# Side-chain recognition between a minibinder and a sulfurtransferase

The target is a sulfurtransferase from Pseudomonadota.

Target sequence: MNQTAQSFPNAPAGWRTEDAETLARELGINLTEHHWELIQALQDYYAKVEFPNLRQIKDALDEKFHHCGGMKYLYELLPGGPVAQGCRLAGLKVPAGAIDKSFGSVA

Starting minibinder sequence: SLEGFSPDEQEILRLAVFLAEYGPKIPVSSMTKEEFAVFQVASEFTSEEIKNMSESQKRQLVALAKEELEKLEQQ

The two are predicted to dock like this:
């Protein structure tokens, strides 16, 4: 059961907090209030920005959680990457990384 | 093969392989700036994916890790 006081007004259609809880269990992550704040922040960002950008997202999250330690703290929350894992938990498309994987597929 | 990479670049690549697998188990507070810079880049991949990167992809990884390190050193 979701214990957060947060609301998710910008959640993708069909997304429920239960989806995040199921995925977090699969990832071995215990969702805390800060995890829910991260999910909400990502959903809000995607609702306001037409072309989500990895660098801008990292900067926004770093600033929002500055008092907790910024990116270092965010990696403690989500060791597989706060943007990548955060977007998955939030039901959002993960923005493209900086290393092009399309040319690395088996020829 | 890491032939064609400097000793420093080879160290970054070896560290990336290690941190892709073990980084999530290591407290971030115990990482050096270099380790954390590499971890941020390596965490997008499995250790096997990094081992199988082309030379071009490995050069991109090294460049990104150095860029992250520069950001941390400016803080």
């Amino acid at each position: 059961m979701n214990q957060t006081a947060q609301s998710f007004p910008n959640a993708p259609a069909g997304w429920r907090t239960e989806d995040a809880e199921t995925l977090a269990r699969e990832l071995g992550i215990n969702l805390t209030e800060h995890h829910w704040e991260l999910i909400q922040a990502l959903q809000d960002y995607y609702a306001k920005v037409e072309f989500p950008n990895l660098r801008q997202i990292k900067d926004a999250l770093d600033e929002k959680f500055h008092h907790c330690g910024g990116m270092k703290y965010l990696y403690e929350l989500l060791p597989g990457g706060p943007v990548a894992q955060g977007c998955r938990l939030a039901g959002l498309k993960v923005p493209a990384g900086a290393i092009d994987k399309s040319f690395g597929s088996v020829a | 093969s890491l032939e064609g990479f400097s000793p420093d670049e080879q160290e970054i690549l070896r560290l990336a392989v290690f941190l892709a697998e073990y980084g999530p188990k290591i407290p971030v507070s115990s990482m050096t700036k270099e380790e954390f810079a590499v971890f941020q880049v390596a965490s997008e991949f499995t250790s096997e994916e990094i081992k199988n990167m082309s030379e071009s992809q490995k050069r991109q990884l090294v460049a990104l890790a150095k860029e992250e390190l520069e950001k941390l050193e400016q803080q």

All structures and effects described here are computational predictions, not measurements.

## F to L at position 45 and L to F at position 64

Changing F to L at position 45 and L to F at position 64 is computed to be favorable. In a binder loop, F45 rests against target I99 and K101, which the smaller L45 only grazes. On helix 4, F64 takes over the leucine's contacts with target A98 and I99, offering a broader nonpolar face. Binder M53 replaces L61 against I99, while binder S43 hydrogen bonds to target Y75 and binder E44 meets target L54. Neither edit can be credited alone, and both enter the working design.

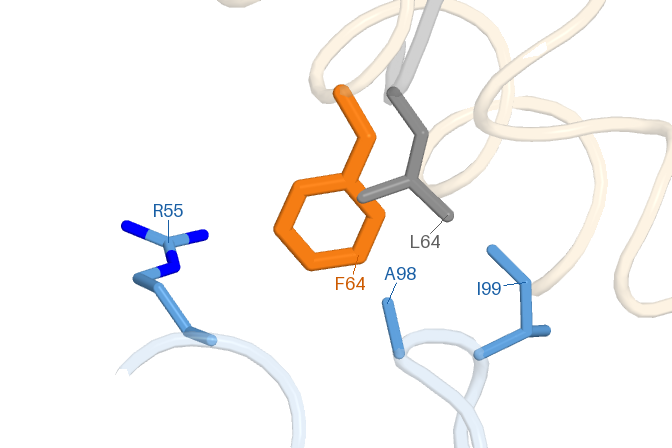
L to F at position 64, with the old side chain in gray, the new one in orange, and target R55, A98 and I99 in blue. In every panel, a dashed line is a polar contact in that particular model; the text goes by what most predictions agree on, which may be fewer bonds.

## V to W at position 28 and F to Y at position 64

The variant with V to W at position 28 and F to Y at position 64 is computed to be unfavorable. Binder loop residue V28 lies against target K72, Y75 and E76; tryptophan adds a hydrogen bond to E76 but leaves Y75. Binder Y64 abandons target A98 and I99 to lean on R55 and hydrogen bond to K58. The new polar contacts may not repay the lost nonpolar ones, and both edits are dropped.

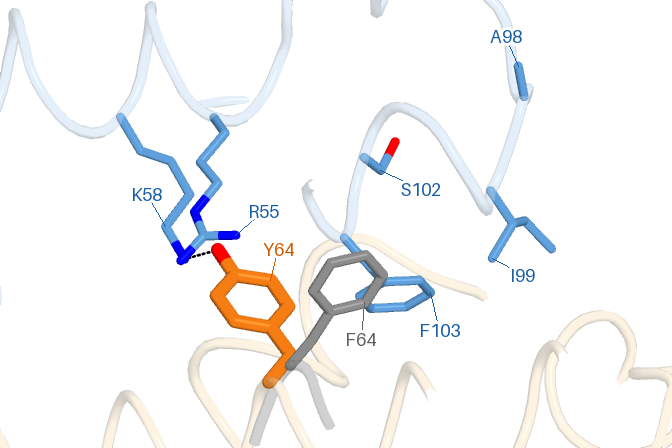
F to Y at position 64, among target residues including R55, K58, A98 and I99.

## E to Q at position 21 and A to E at position 63

Together, E to Q at position 21 and A to E at position 63 are computed to be roughly neutral. These sites, on binder helices 1 and 4, make no lasting contact with the target before or after, which may explain why moving a charge matters so little. The working design stays as it is.

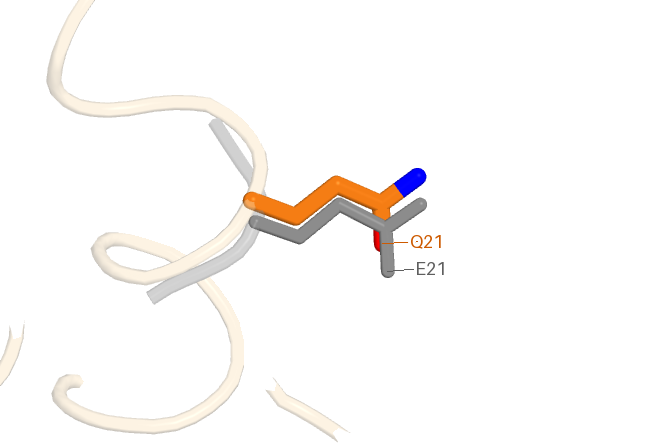
E to Q at position 21, with no target residue near enough to be drawn.

## S to Y at position 54

A single edit, S to Y at position 54, is computed to be strongly unfavorable. The serine sits in a binder loop and just brushes target F103. With tyrosine there, the binder can no longer be placed reliably on the target. A bulky ring may not fit at this margin, though no dependable structure shows a clash. S54 is retained.

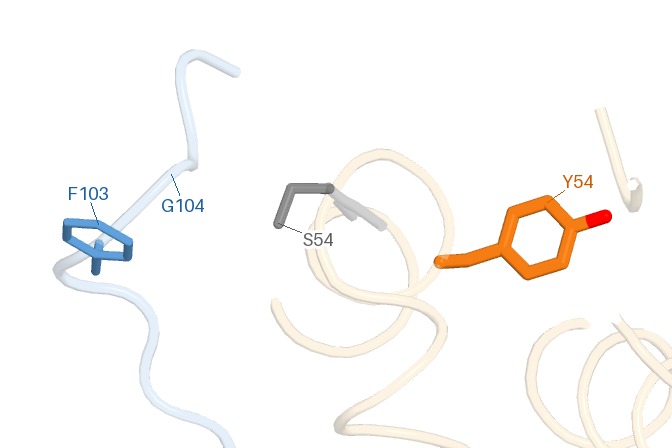
S to Y at position 54 near target F103 and G104, with the variant overlaid on the earlier pose.

## P to V at position 24 and Q to F at position 57

Pairing P to V at position 24 with Q to F at position 57 is computed to be highly unfavorable. Binder P24, on helix 1, touches target P79. Binder Q57, on helix 4, lies against target I99 and hydrogen bonds to the backbone of D100, a bond that a phenylalanine side chain cannot make. That loss is a plausible cause, but the variant's binding geometry is uncertain and either edit could be responsible. Neither is kept.

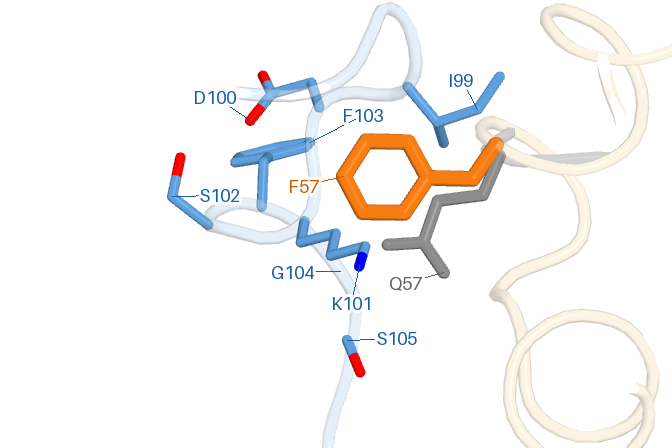
Q to F at position 57, superimposed on the earlier pose beside target residues I99 through S105.

## F to Y at position 36 and Q to S at position 40

With F to Y at position 36 and Q to S at position 40, the computed effect is strongly unfavorable. Both sites lie on binder helix 2, where F36 nestles among target M71, K72 and Y75, and Q40 also leans on Y75. The variant has no trustworthy docked arrangement. A hydroxyl may be costly to bury here, and serine may be too short to cover Y75. The pair is discarded.

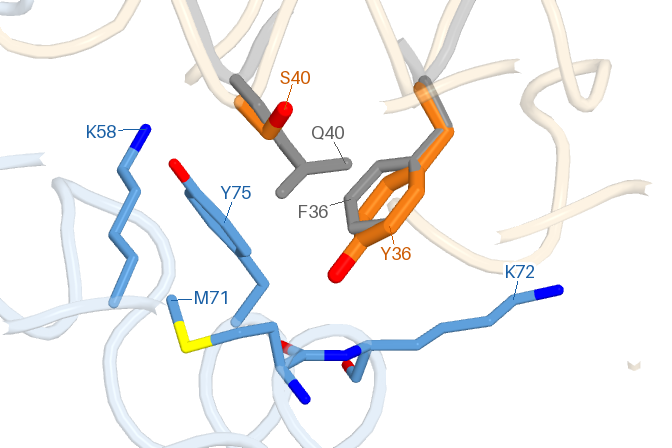
F to Y at position 36 and Q to S at position 40, with target K58, M71, K72 and Y75.

## F to K at position 36 and Q to Y at position 40

The combination of F to K at position 36 and Q to Y at position 40 is computed to be unfavorable by a wide margin. Again the binder's placement is unresolved. Lysine would put a positive charge near target K72 in place of a ring that covers M71 and Y75, while tyrosine might crowd the spot where binder Q40 meets Y75. The working design keeps F36 and Q40.

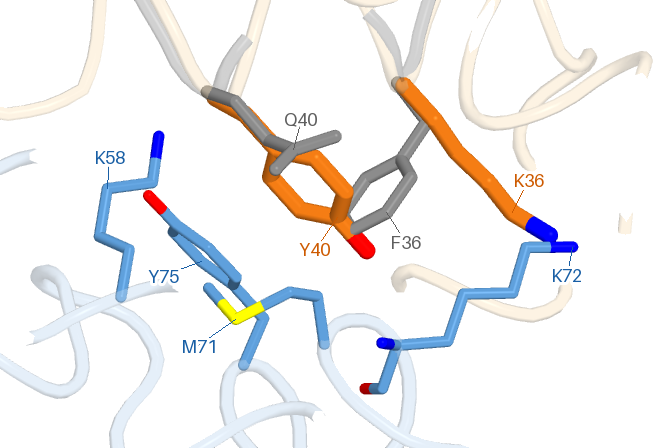
F to K at position 36 and Q to Y at position 40, laid over the earlier pose with target K58, M71, K72 and Y75.

## E to D at position 44 and E to I at position 67

Editing E to D at position 44 and E to I at position 67 is computed to be unfavorable. Binder E44, on helix 2, contacts target L54 and hydrogen bonds to the backbone of A98; the shorter aspartate only skims L54 and G97. On helix 4, isoleucine removes the salt bridge from binder E67 to target R55. Lost reach, lost charge or both may account for the result, and neither edit is adopted.

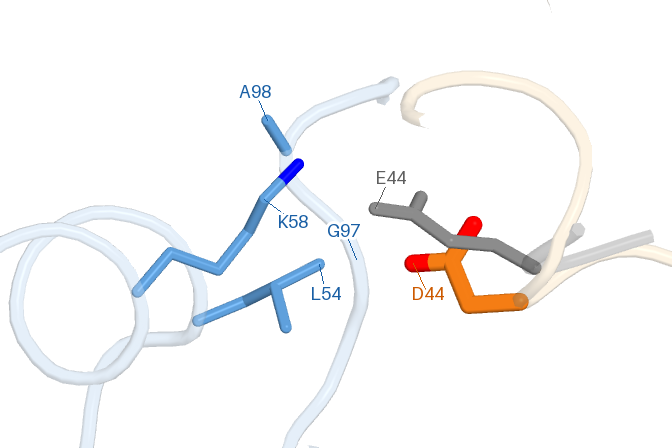
E to D at position 44, beside target L54, K58, G97 and A98.

## K to N at position 33

On its own, K to N at position 33 is computed to be favorable. The lysine, on binder helix 2, has no stable partner, and the asparagine makes only glancing contact with target K72. So light a touch explains little, although removing a positive charge near K72 may ease repulsion. N33 joins the working design.

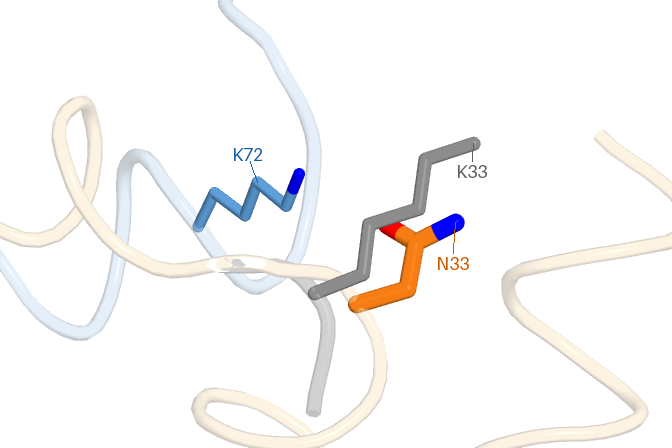
K to N at position 33, next to target K72.

## F to W at position 36

The edit of F to W at position 36 is computed to be strongly unfavorable. Tryptophan touches the same target residues, M71, K72 and Y75, but binder V28 loses target E76 and binder Q40 leaves Y75, gaining a backbone hydrogen bond to target K58. The larger ring appears to disturb its neighbors, which suggests a site that selects for size as well as aromatic character. F36 stays.

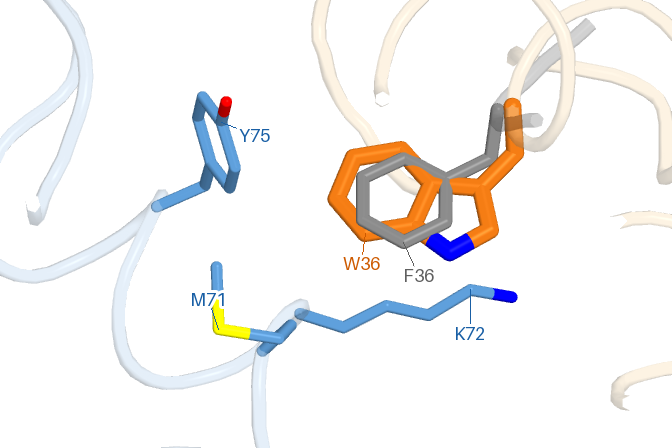
F to W at position 36, with target M71, K72 and Y75.

## L to F at position 45 and F to L at position 64

Restoring two starting residues, through L to F at position 45 and F to L at position 64, is computed to be unfavorable. Binder F45 regains close contact with target I99 and K101, and binder L64 touches both A98 and I99, whereas F64 in the working design touches only A98. However, binder E44 loses its hydrogen bond to the A98 backbone, which may matter more than the added packing. L45 and F64 remain.

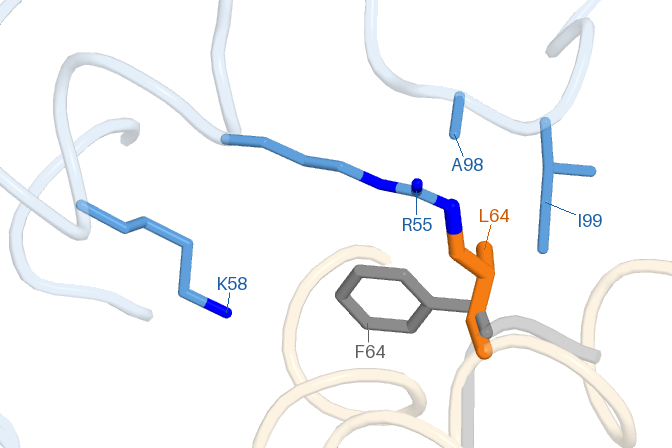
F to L at position 64, with target R55, K58, A98 and I99.

## Q to M at position 40 and S to D at position 43

A variant carrying Q to M at position 40 and S to D at position 43 is computed to be unfavorable. On binder helix 2, M40 still lies against target Y75, but the backbone hydrogen bond at this position moves from Y75 to target K58. Binder D43 presses against Y75 and hydrogen bonds to it, where serine hardly reached. Binder V28 loses target E76, but the contacts give no clear explanation. The working design is unchanged.

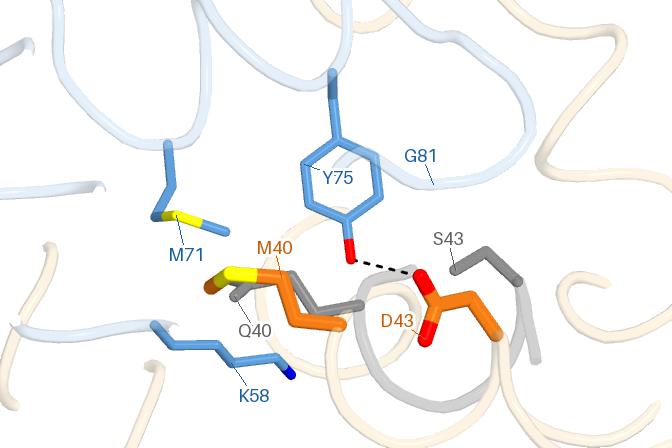
Q to M at position 40 and S to D at position 43, with target K58, M71, Y75 and G81.

## E to D at position 68

The computed effect of E to D at position 68 is about neutral. Binder E68, on helix 4, forms a salt bridge with target K58, and aspartate pairs with both R55 and K58. Either acid seems to suit this basic patch, with no evident benefit from the extra partner. The edit is not taken up here.

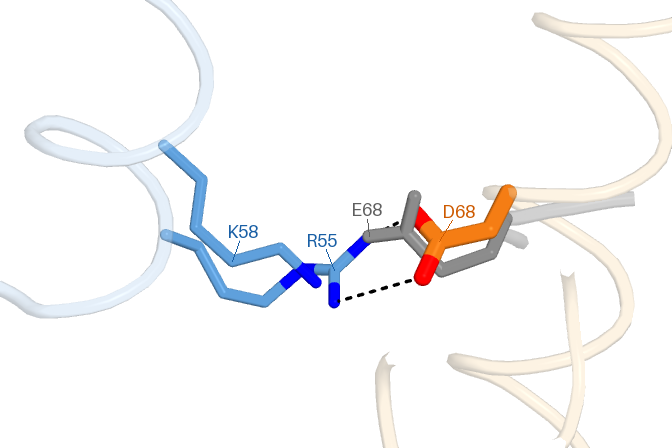
E to D at position 68, facing target R55 and K58.

## V to P at position 17 and E to D at position 68

Combining V to P at position 17 with E to D at position 68 is computed to be favorable. Binder D68 again pairs with target R55 and K58, while position 17, on helix 1, has no persistent target contact with either side chain. Binder M53 leaves target I99, but binder E44 settles against G97 and A98 and gains a hydrogen bond to the I99 backbone. Since D68 alone is neutral, the proline appears to contribute, by itself or with D68, perhaps by adjusting the binder's fold. Both edits are carried forward.

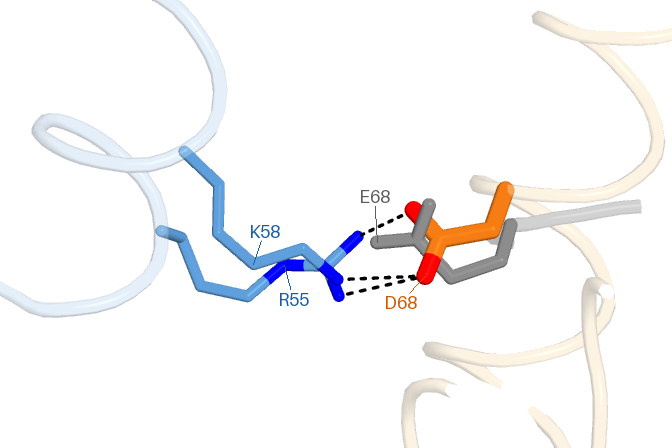
E to D at position 68 in the variant with both edits, with target R55 and K58.

## Q to M at position 40 and S to D at position 43, alongside P17 and D68

Applied to the updated working design, Q to M at position 40 and S to D at position 43 are computed to be favorable. Binder M40 trades the glutamine's hydrogen bond to target K58 for a backbone one and covers target M71 as well as Y75. Binder D43 again contacts and hydrogen bonds to Y75. Elsewhere, binder F64 regains target I99, which binder L61 releases, and binder D68 loses its bridge to K58.

The same pair was unfavorable before P17 and D68 were present, so its value depends on context. The flexible, nonpolar methionine now reaches M71, which may be part of the difference. Both edits enter the working design.

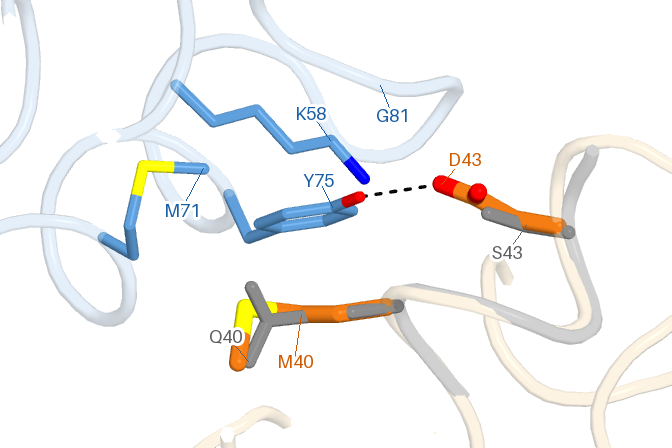
Q to M at position 40 and S to D at position 43, beside target K58, M71, Y75 and G81.

## V to S at position 41 and L to Y at position 45

For V to S at position 41 with L to Y at position 45, the result is computed to be strongly unfavorable. Binder V41, on helix 2, and L45 both lie against target I99, with L45 also against K101. Serine loses its hold, and tyrosine makes only a backbone hydrogen bond to K101. Binder E44 gives up target G97 and A98 for a salt bridge with K58. Stripping nonpolar cover from I99 is a likely cost, and the edits are rejected.

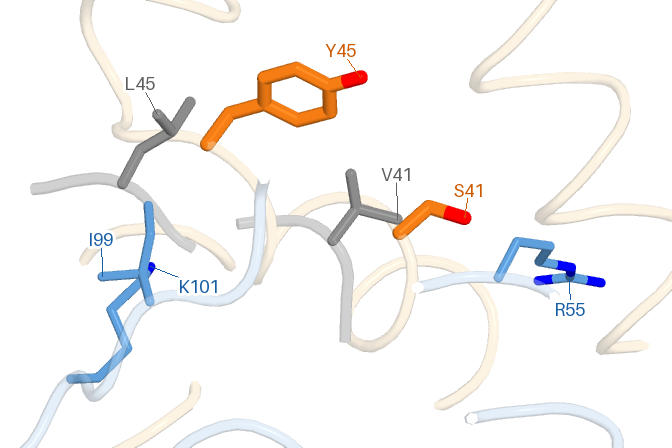
V to S at position 41 and L to Y at position 45, with target R55, I99 and K101.

## E to D at position 44 and L to W at position 45

Introducing E to D at position 44 and L to W at position 45 is computed to be highly unfavorable. Binder D44 lacks the glutamate's hydrogen bonds to the backbone of target A98 and I99, turning instead to L54 and K58. Binder W45 exchanges the leucine's packing for a backbone hydrogen bond to target K101. The whole binder shifts, gaining other contacts with K101 as its V28 and M40 leave target Y75. A shorter acid beside a bulkier ring may be unable to hold the original alignment. Neither edit is retained.

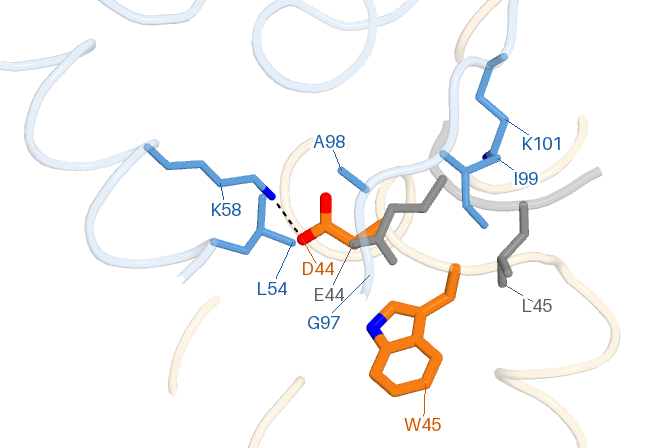
E to D at position 44 and L to W at position 45, with target L54, K58, G97, A98, I99 and K101.

## V to D at position 41 and D to M at position 43

The variant with V to D at position 41 and D to M at position 43 is computed to be unfavorable to a large degree. No reliable complex emerges, so only the old contacts offer clues. Aspartate would bring a charge against the nonpolar target I99, and methionine would forfeit the carboxylate that hydrogen bonds to target Y75. Both edits are set aside.

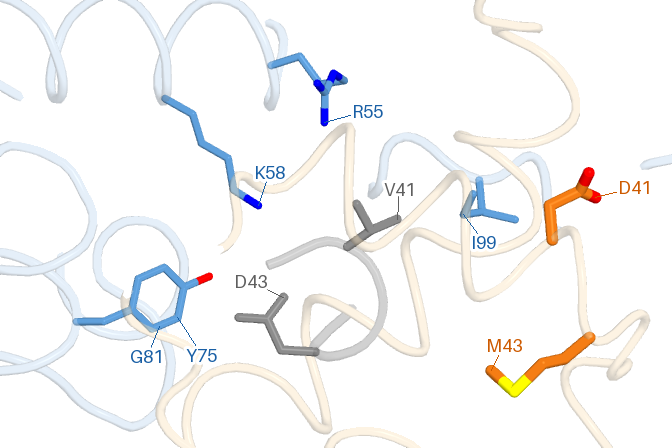
V to D at position 41 and D to M at position 43, overlaid on the earlier pose with target R55, K58, Y75, G81 and I99.

## The final design

The best design overall carries P17, N33, M40, D43, L45, F64 and D68, and is computed to be far more favorable than the start, with a confidently predicted interface.

Final sequence: SLEGFSPDEQEILRLAPFLAEYGPKIPVSSMTNEEFAVFMVADELTSEEIKNMSESQKRQLVAFAKEDLEKLEQQ

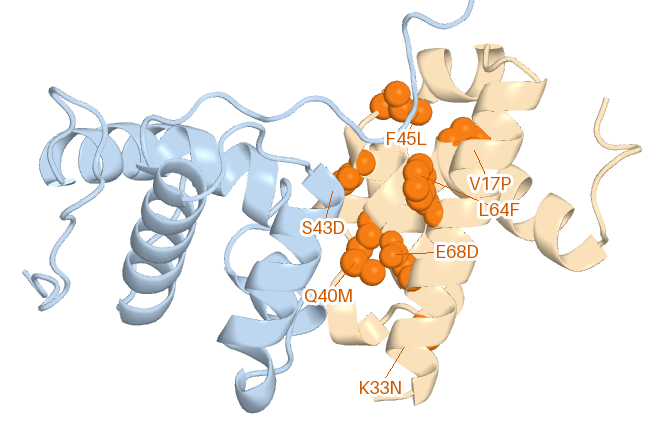
The final complex, with the target in pale blue, the binder in pale orange and the side chains that differ from the start as orange spheres.

## What this target wants from a binder

The predictions favor close nonpolar cover at two patches. Around target M71, K72 and Y75, they favor phenylalanine at binder position 36, flanked by V28 and F39. M40 and D43 help as a pair, but only once P17 and D68 are present. At position 33, neutral asparagine, which hydrogen bonds to K72 in the final model, is preferred to lysine. Around target A98 and I99, the favored binder set is V41, L45 and F64: two modest aliphatic groups and a nonpolar ring.

Polar groups appear to keep these patches aligned. Binder E44 reaches the backbone of target A98 and I99, and binder Q57 and Q60 reach that of D100. Acids at binder positions 67 and 68 meet target R55, and binder E49 pairs with target K101.

The predictions argue most directly against tryptophan at binder position 36 and tyrosine at 54. With less certainty, because the edits come in pairs, they also disfavor tyrosine or lysine at 36, polar residues at 41, a shorter acid at 44, aromatic rings at 45 or 57, and tyrosine at 64.